Our target is a GIY-YIG nuclease family protein from Eubacteriales: MAYYTYIIRCEDDSLYTGITTDLTRRFAEHEGKGSKGAKYTASRRPIRFEAAWELPDRAHASKLEYRLKTLAKSDKELLIRGETPADLGLLPYTRIHIK

Our starting binder is a nanobody: EVQLLESGGGEVQPGGSLRLSCAASGFTLSSYATSWYRQAPGKQREWVSVILRSGQLLYAESVKGRFTISRDNAKNTLYLQMSSLRAEDTAVYYCARTDIDSSGSGPDSWGQGTLVTVKP

Computed backbone of the complex, before any changes:
């Protein structure tokens, strides 16, 4: 059972960070009109994943999520380009490849 | 009435290539996120790749640079081009669809699978 931490870009150029066990379903939930997505993306249409990482359990995914949520947007943009701060590199993640 | 039918599996030598196809009926492929999963003997089914409705492509680390997901909307068919195959790629490969209106987690529809065997 894999857990993922992810960053989504919205149409207003903002970024949303979350966790899930299924990236495909989670993105579809963010796109949907119902309450299955997040409050943030309900009024901001998601356009793509920008980054995603696989973690071995929910606790590690939540730790990465927390650290990502504390970053300024400019730092998240560096992460999206593949630049990882050293303390994030201590988590046992595998990066999901996005094209 | 939603159906997914995989084909293209077979035996291949290490370093070889195969192209898997998944013919979809009962829905339009481009209206859903559609994906490939695989299940090796004695292992849990694992996600391999997805093409989202937007066209974005995601790949698991284990297949990065070796597998390419694509679709042909005119044929309503999803593809997985596999190259540089390794023994650990031996698995039954499934295509799947995800619909958020379903009550489950993960895909709501699955094909029956196609076997890929990479000889050691």
């Amino acid at each position: 059972m894999a857990y993922y931490t992810y960053i989504i870009r919205c149409e207003d150029d903002s970024l949303y960070t979350g966790i899930t066990t299924d990236l495909t379903r989670r993105f579809a939930e963010h796109e949907g009109k119902g309450s299955k997505g997040a409050k943030y993306t309900a009024s901001r249409r998601p356009i793509r994943f920008e980054a995603a990482w696989e973690l071995p359990d929910r606790a590690h995914a939540s730790k990465l999520e927390y650290r990502l949520k504390t970053l300024a947007k400019s730092d998240k943009e560096l992460l999206i380009r593949g630049e990882t701060p050293a303390d994030l590199g201590l988590l046992p993640y595998t990066r999901i490849h996005i094209k | 009435e939603v159906q997914l039918l995989e084909s293209g599996g077979g035996e291949v030598q290490p370093g070889g290539s195969l192209r898997l196809s998944c013919a979809a009926s009962g829905f339009t492929l481009s209206s859903y996120a559609t994906s490939w999963y695989r299940q090796a003997p004695g292992k849990q089914r694992e996600w391999v790749s997805v093409i989202l409705r937007s066209g974005q492509l995601l790949y698991a680390e284990s297949v990065k640079g070796r597998f390419t997901i694509s679709r042909d909307n005119a044929k309503n068919t999803l593809y997985l081009q596999m190259s540089s195959l390794r023994a650990e790629d031996t698995a039954v490969y499934y295509c799947a669809r995800t619909d958020i209106d379903s009550s489950g987690s993960g895909p709501d529809s699955w094909g029956q699978g196609t076997l890929v065997t990479v000889k050691p």

The site has two parts. The target helix carrying Thr24, Arg25 and Ala28 faces the binder's CDR3 loop and a little of CDR1. Beside it, target strands carrying Phe49 and Ile98 meet CDR2 and nearby framework residues. Numbering runs sequentially along each chain and follows no antibody scheme.

Every structure and binding change I describe is a computational prediction, not an experimental observation. We compare each mutant with the parent sequence, meaning the best design up to that point.

## Mutant 1: position 100

For p.Ile100Pro, in CDR3, predicted affinity rises relative to the parent sequence. Isoleucine rests against target Ala28 and makes a backbone hydrogen bond to Lys36. Proline gives up that bond but lies against both Ala28 and Glu29. Its ring restricts the backbone, which may steady the loop against the helix. We carry it forward.

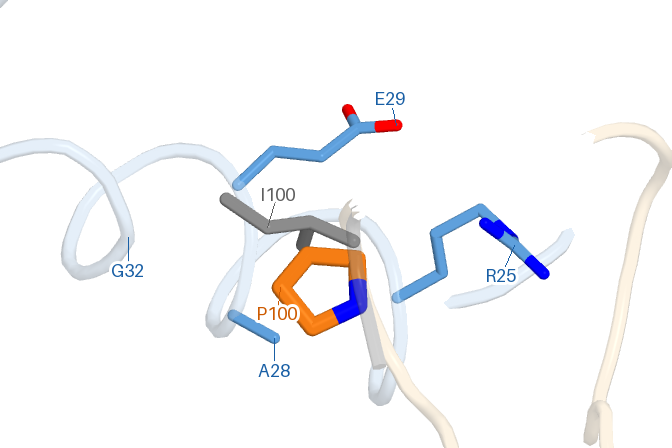
Here is p.Ile100Pro, with the old side chain gray, the new one orange, and target Arg25, Ala28, Glu29 and Gly32 blue. In every panel, a dashed line is a polar contact in that particular model; the discussion ignores those that don't recur across predictions.

## Mutant 2: positions 54 and 58

Here's my read on p.Ser54Asp with p.Leu58Phe, both in CDR2: a large predicted loss in affinity. In the parent sequence, Ser54 only grazes the target, while Leu58 nestles against its hydrophobic Phe49, Ile96 and Ile98. The mutant cannot be placed reliably, so I can't tell whether charge or bulk is responsible. We keep neither edit.

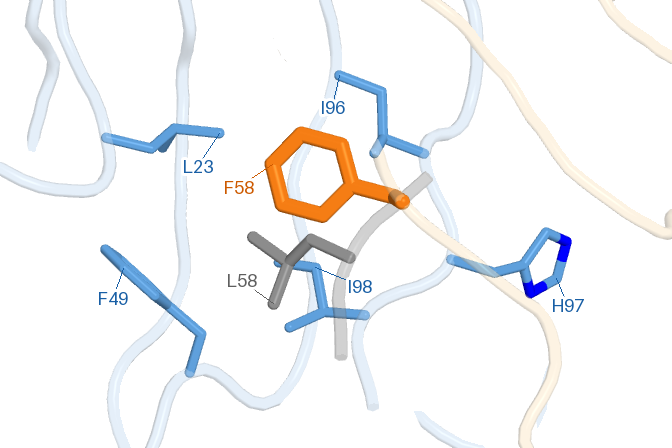
We see p.Leu58Phe beside target Leu23, Phe49, Ile96 and Ile98.

## Mutant 3: positions 103 and 106

We examine p.Ser103Gln with p.Gly106Trp, in CDR3, and the result is a loss in computed binding. Gly106 has backbone hydrogen bonds to target Asp22 and Arg25; tryptophan instead spreads over Arg25, Ala28, Glu29 and Lys36. Binder Gln103 finds no lasting contact. The nanobody shifts, and its Tyr59 loses a backbone bond to target His97, suggesting that local gains cost it elsewhere. The parent sequence stays.

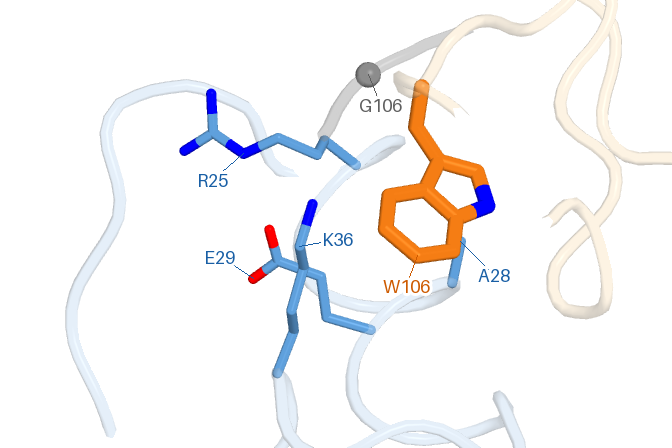
With the old binder overlaid on the new pose, p.Gly106Trp appears beside target Arg25, Ala28, Glu29 and Lys36.

## Mutant 4: position 103

With p.Ser103Pro, predicted binding holds about level. Serine just brushes target Arg25, whereas proline sits against Arg25, Ala28 and Glu29. However, binder Asp99 and Ser102 lose their backbone hydrogen bonds to Arg25, so the effects may cancel. The parent sequence is unchanged.

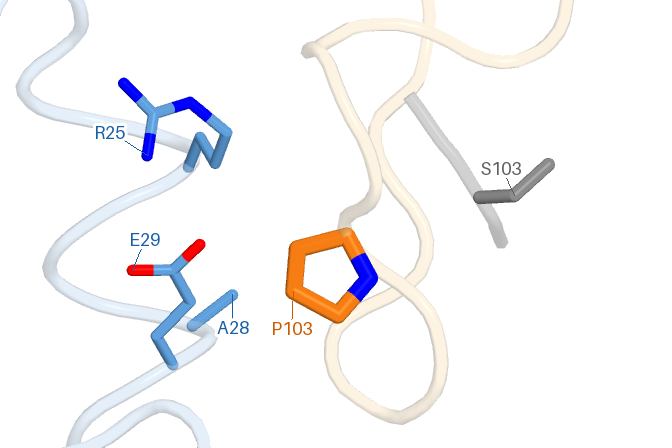
Target Arg25, Ala28 and Glu29 accompany p.Ser103Pro, with the old binder overlaid on the new pose.

## Mutant 5: positions 56 and 58

For p.Gln56Trp with p.Leu58Tyr, in CDR2, modelled affinity falls sharply. Gln56 normally lies along target Arg48, Phe49 and Ile98 and hydrogen-bonds to the Phe49 backbone. Two bulky aromatics may crowd this surface, though we have no dependable structure to check. Both edits are dropped.

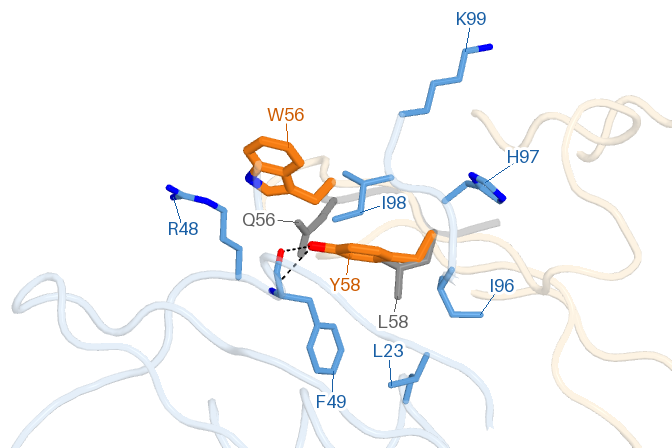
This view shows p.Gln56Trp and p.Leu58Tyr near target Arg48, Phe49, Ile96 and Ile98.

## Mutant 6: positions 54 and 103

My read on p.Ser54Asn with p.Ser103Pro is a large gain in predicted affinity. Where serine hardly reaches the target, Asn54 hydrogen-bonds to the backbone of its Ile47. Pro103 settles against target Arg25 and Ala28. Since that proline alone makes little difference, I infer that asparagine's longer, polar side chain drives the gain, although the two may cooperate. Both join the parent sequence.

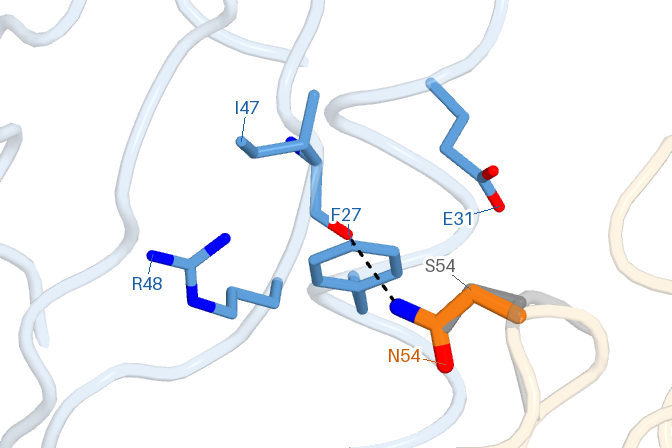
Here p.Ser54Asn is drawn with target Phe27, Glu31, Ile47 and Arg48.

## Mutant 7: position 54

We examine p.Asn54Met and find a loss in computed binding. Methionine touches target Phe27 and Arg48 but forfeits the hydrogen bond to Ile47. Contacts gained elsewhere, including a salt bridge from binder Arg53 to target Glu31, don't compensate. This position seems to value a well-placed amide over hydrophobic contact, and Asn54 stays.

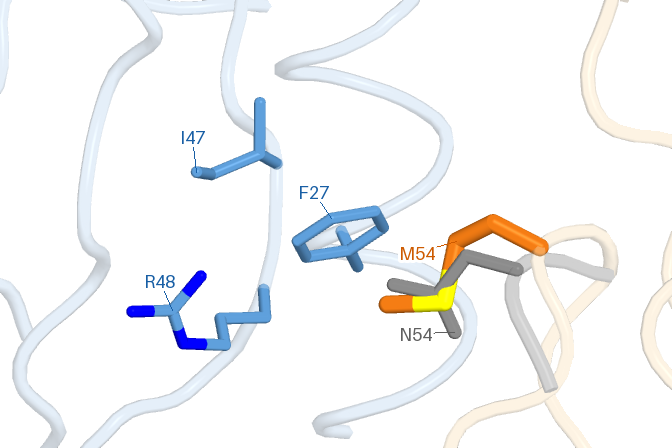
We see p.Asn54Met beside target Phe27, Ile47 and Arg48.

## Mutant 8: positions 103 and 104

With p.Pro103Ala and p.Gly104Glu, in CDR3, predicted binding worsens greatly. Position 103 keeps target Ala28 and trades Arg25 for Glu29, while Glu104 leans on target Lys36, which glycine only skims. These contacts don't explain such a loss; perhaps the proline and glycine support a particular loop shape. We retain both original residues.

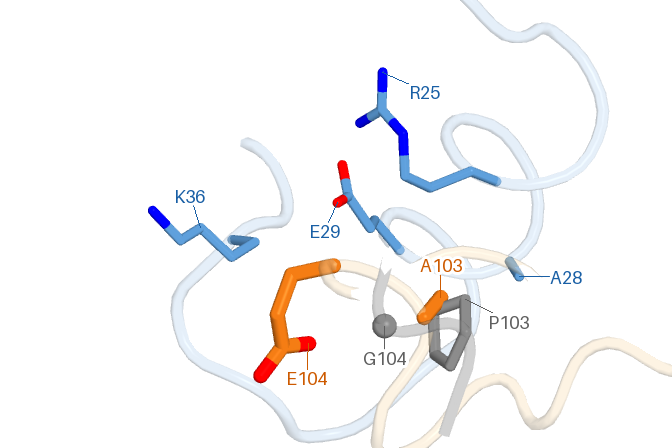
Target Arg25, Ala28, Glu29 and Lys36 appear with p.Pro103Ala and p.Gly104Glu.

## Mutant 9: positions 57 and 106

For p.Leu57Ile in CDR2 with p.Gly106Ser in CDR3, expected affinity falls. Position 57 keeps its backbone-to-backbone hydrogen bond with target Lys99. Ser106 makes fuller contact with target Arg25 than glycine does, while binder Pro103 loses touch with that arginine. Neither edit is clearly the cause, and neither is kept.

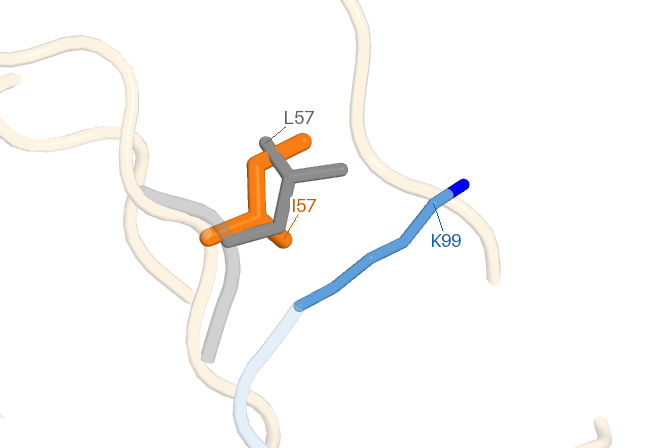
This is p.Leu57Ile next to target Lys99.

## Mutant 10: position 56

Here's my read on p.Gln56Gly: a steep loss in predicted affinity, with no trustworthy bound structure. Glycine has no side chain to cover target Arg48, Phe49 and Ile98 or to reach the Phe49 backbone. Because this edit stands alone, it argues that glutamine's side chain is an anchor. Gln56 remains.

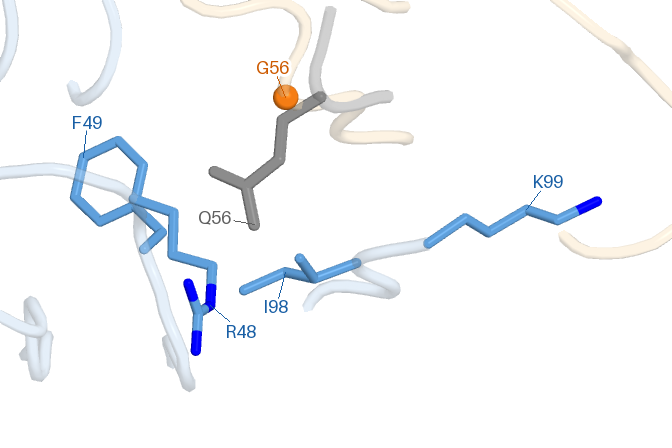
Here p.Gln56Gly appears with target Arg48, Phe49, Ile98 and Lys99.

## Mutant 11: position 35

We examine p.Ser35Asp, in CDR1, and the result is a gain in computed binding. Serine has no consistent target partner, whereas aspartate touches target Thr24 and hydrogen-bonds to it. A carboxylate reaches farther and readily accepts a bond from a threonine hydroxyl, which plausibly explains the benefit. Asp35 enters the parent sequence.

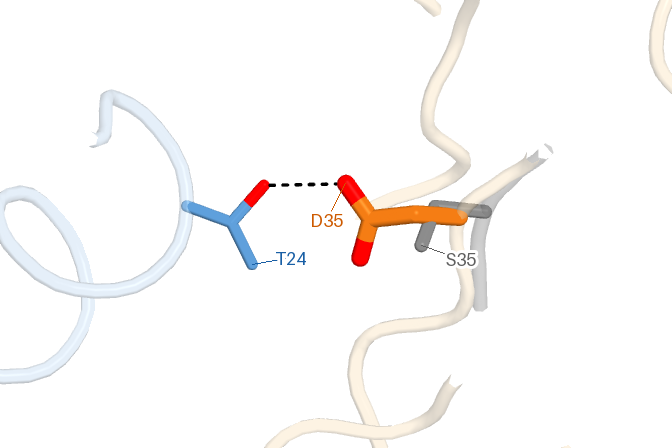
We see p.Ser35Asp beside target Thr24.

## Mutant 12: positions 56 and 59

With p.Gln56Tyr and p.Tyr59Phe, in CDR2, modelled binding worsens severely, and no convincing complex emerges. Tyr59 bonds to target His97 through its backbone, which phenylalanine could also do. I therefore suspect the loss of binder Gln56 and its bond to target Phe49, though a paired change cannot prove it. We discard both edits.

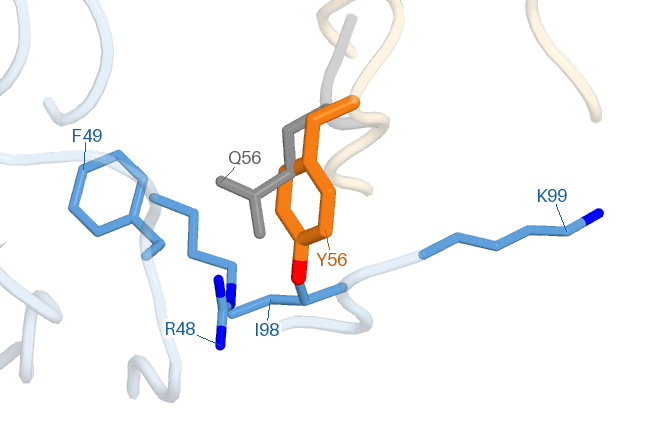
Overlaid on the earlier design's pose, p.Gln56Tyr is shown with target Arg48, Phe49, Ile98 and Lys99.

## Mutant 13: positions 35 and 98

For p.Asp35Ile in CDR1 with p.Thr98Ser in CDR3, predicted affinity falls. Both original residues press against target Thr24, and both replacements scarcely reach it. Isoleucine's side chain cannot hydrogen-bond, and serine lacks threonine's methyl group, so either could contribute. The parent sequence stands.

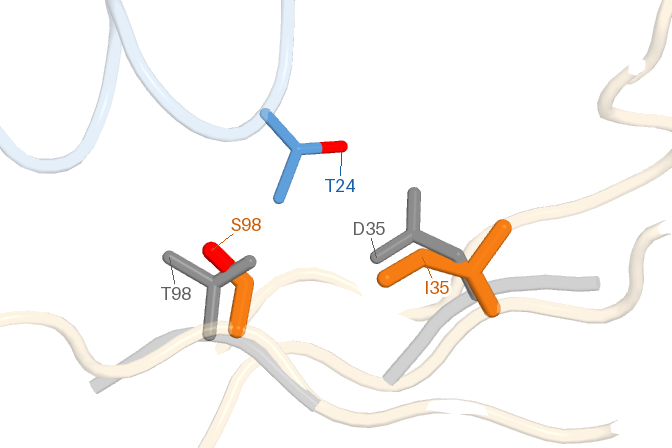
Target Thr24 is drawn with p.Asp35Ile and p.Thr98Ser.

## Mutant 14: positions 58 and 106

My read on p.Leu58Phe with p.Gly106Ser is a large loss in expected affinity. The mutant's placement is too uncertain to show what becomes of leucine's contacts with target Phe49, Ile96 and Ile98. Both mutants carrying Phe58 fare very poorly, hinting that the ring fits badly, but each has another edit too. Nothing carries forward.

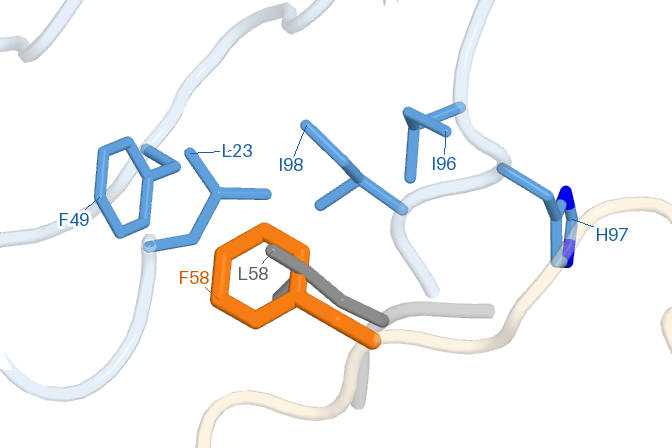
This view places p.Leu58Phe among target Leu23, Phe49, Ile96 and Ile98.

## Mutant 15: positions 33 and 58

We examine p.Ala33Gln in CDR1 with p.Leu58Gln in CDR2, and computed binding drops heavily. Ala33 sits just within reach of target Thr24, where glutamine might be crowded, and Gln58 would bring a polar amide to a hydrophobic patch. Without a reliable pose, both remain guesses. We leave these edits behind.

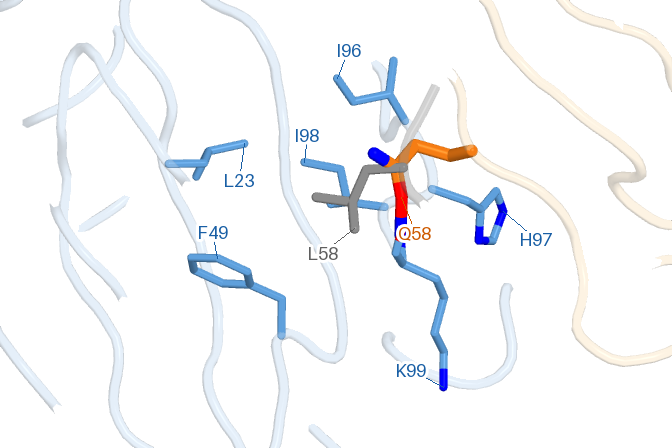
Here is p.Leu58Gln near target Leu23, Phe49, Ile96 and Ile98.

## Mutant 16: position 58

With p.Leu58Gly, predicted binding worsens drastically, and no credible bound arrangement is found. This edit isolates the position. Removing the side chain presumably leaves target Phe49, Ile96 and Ile98 without their hydrophobic partner. We keep leucine.

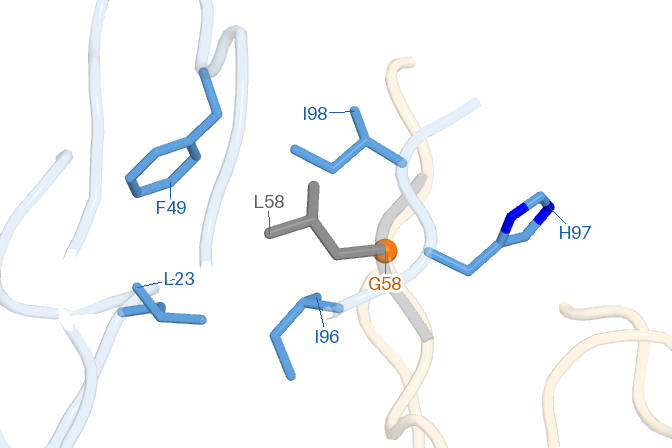
On the earlier design's pose, p.Leu58Gly is overlaid beside target Leu23, Phe49, Ile96 and Ile98.

## What the predictions favor

The best design overall has this sequence: EVQLLESGGGEVQPGGSLRLSCAASGFTLSSYATDWYRQAPGKQREWVSVILRNGQLLYAESVKGRFTISRDNAKNTLYLQMSSLRAEDTAVYYCARTDPDSPGSGPDSWGQGTLVTVKP

It carries p.Ser35Asp, p.Ser54Asn, p.Ile100Pro and p.Ser103Pro. It is predicted to bind far better than the starting nanobody, and its interface is modelled with confidence.

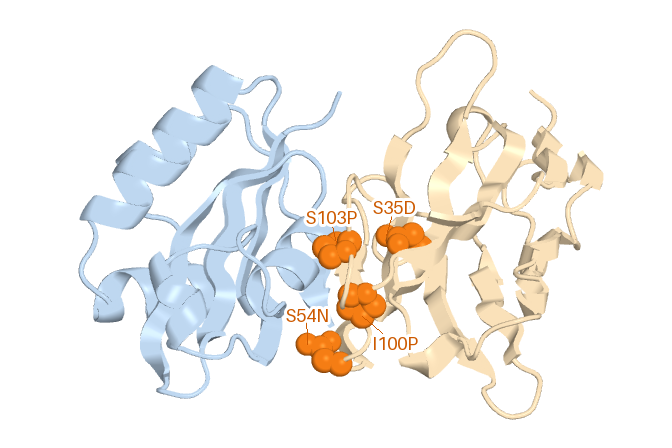
The whole complex shows the target in pale blue, the binder in pale orange, and side chains that differ from the start as orange spheres.

So what does this target want? The predictions put CDR2 at the heart of the interface. They favor a medium-sized aliphatic residue, Leu58, against target Phe49, Ile96 and Ile98, and two amides, Asn54 and Gln56, bonding to the target backbone at Ile47 and Phe49. Alongside these, binder Leu57 and Tyr59 pair their backbones with target Lys99 and His97.

On the helix, the predictions favor a hydrogen-bond acceptor at binder position 35, meeting target Thr24 together with binder Thr98. In CDR3 they favor proline at 100 and accommodate another at 103.

They argue against stripping the side chain from binder position 56 or 58, or trading the amide at 54 for methionine. Aromatics at 56 or 58, glutamine at 58, and replacements for Gly104 or Gly106 also look best avoided, though that evidence comes only from paired edits. On this surface, precisely placed hydrogen bonds and well-matched side chains appear to count for more than added bulk.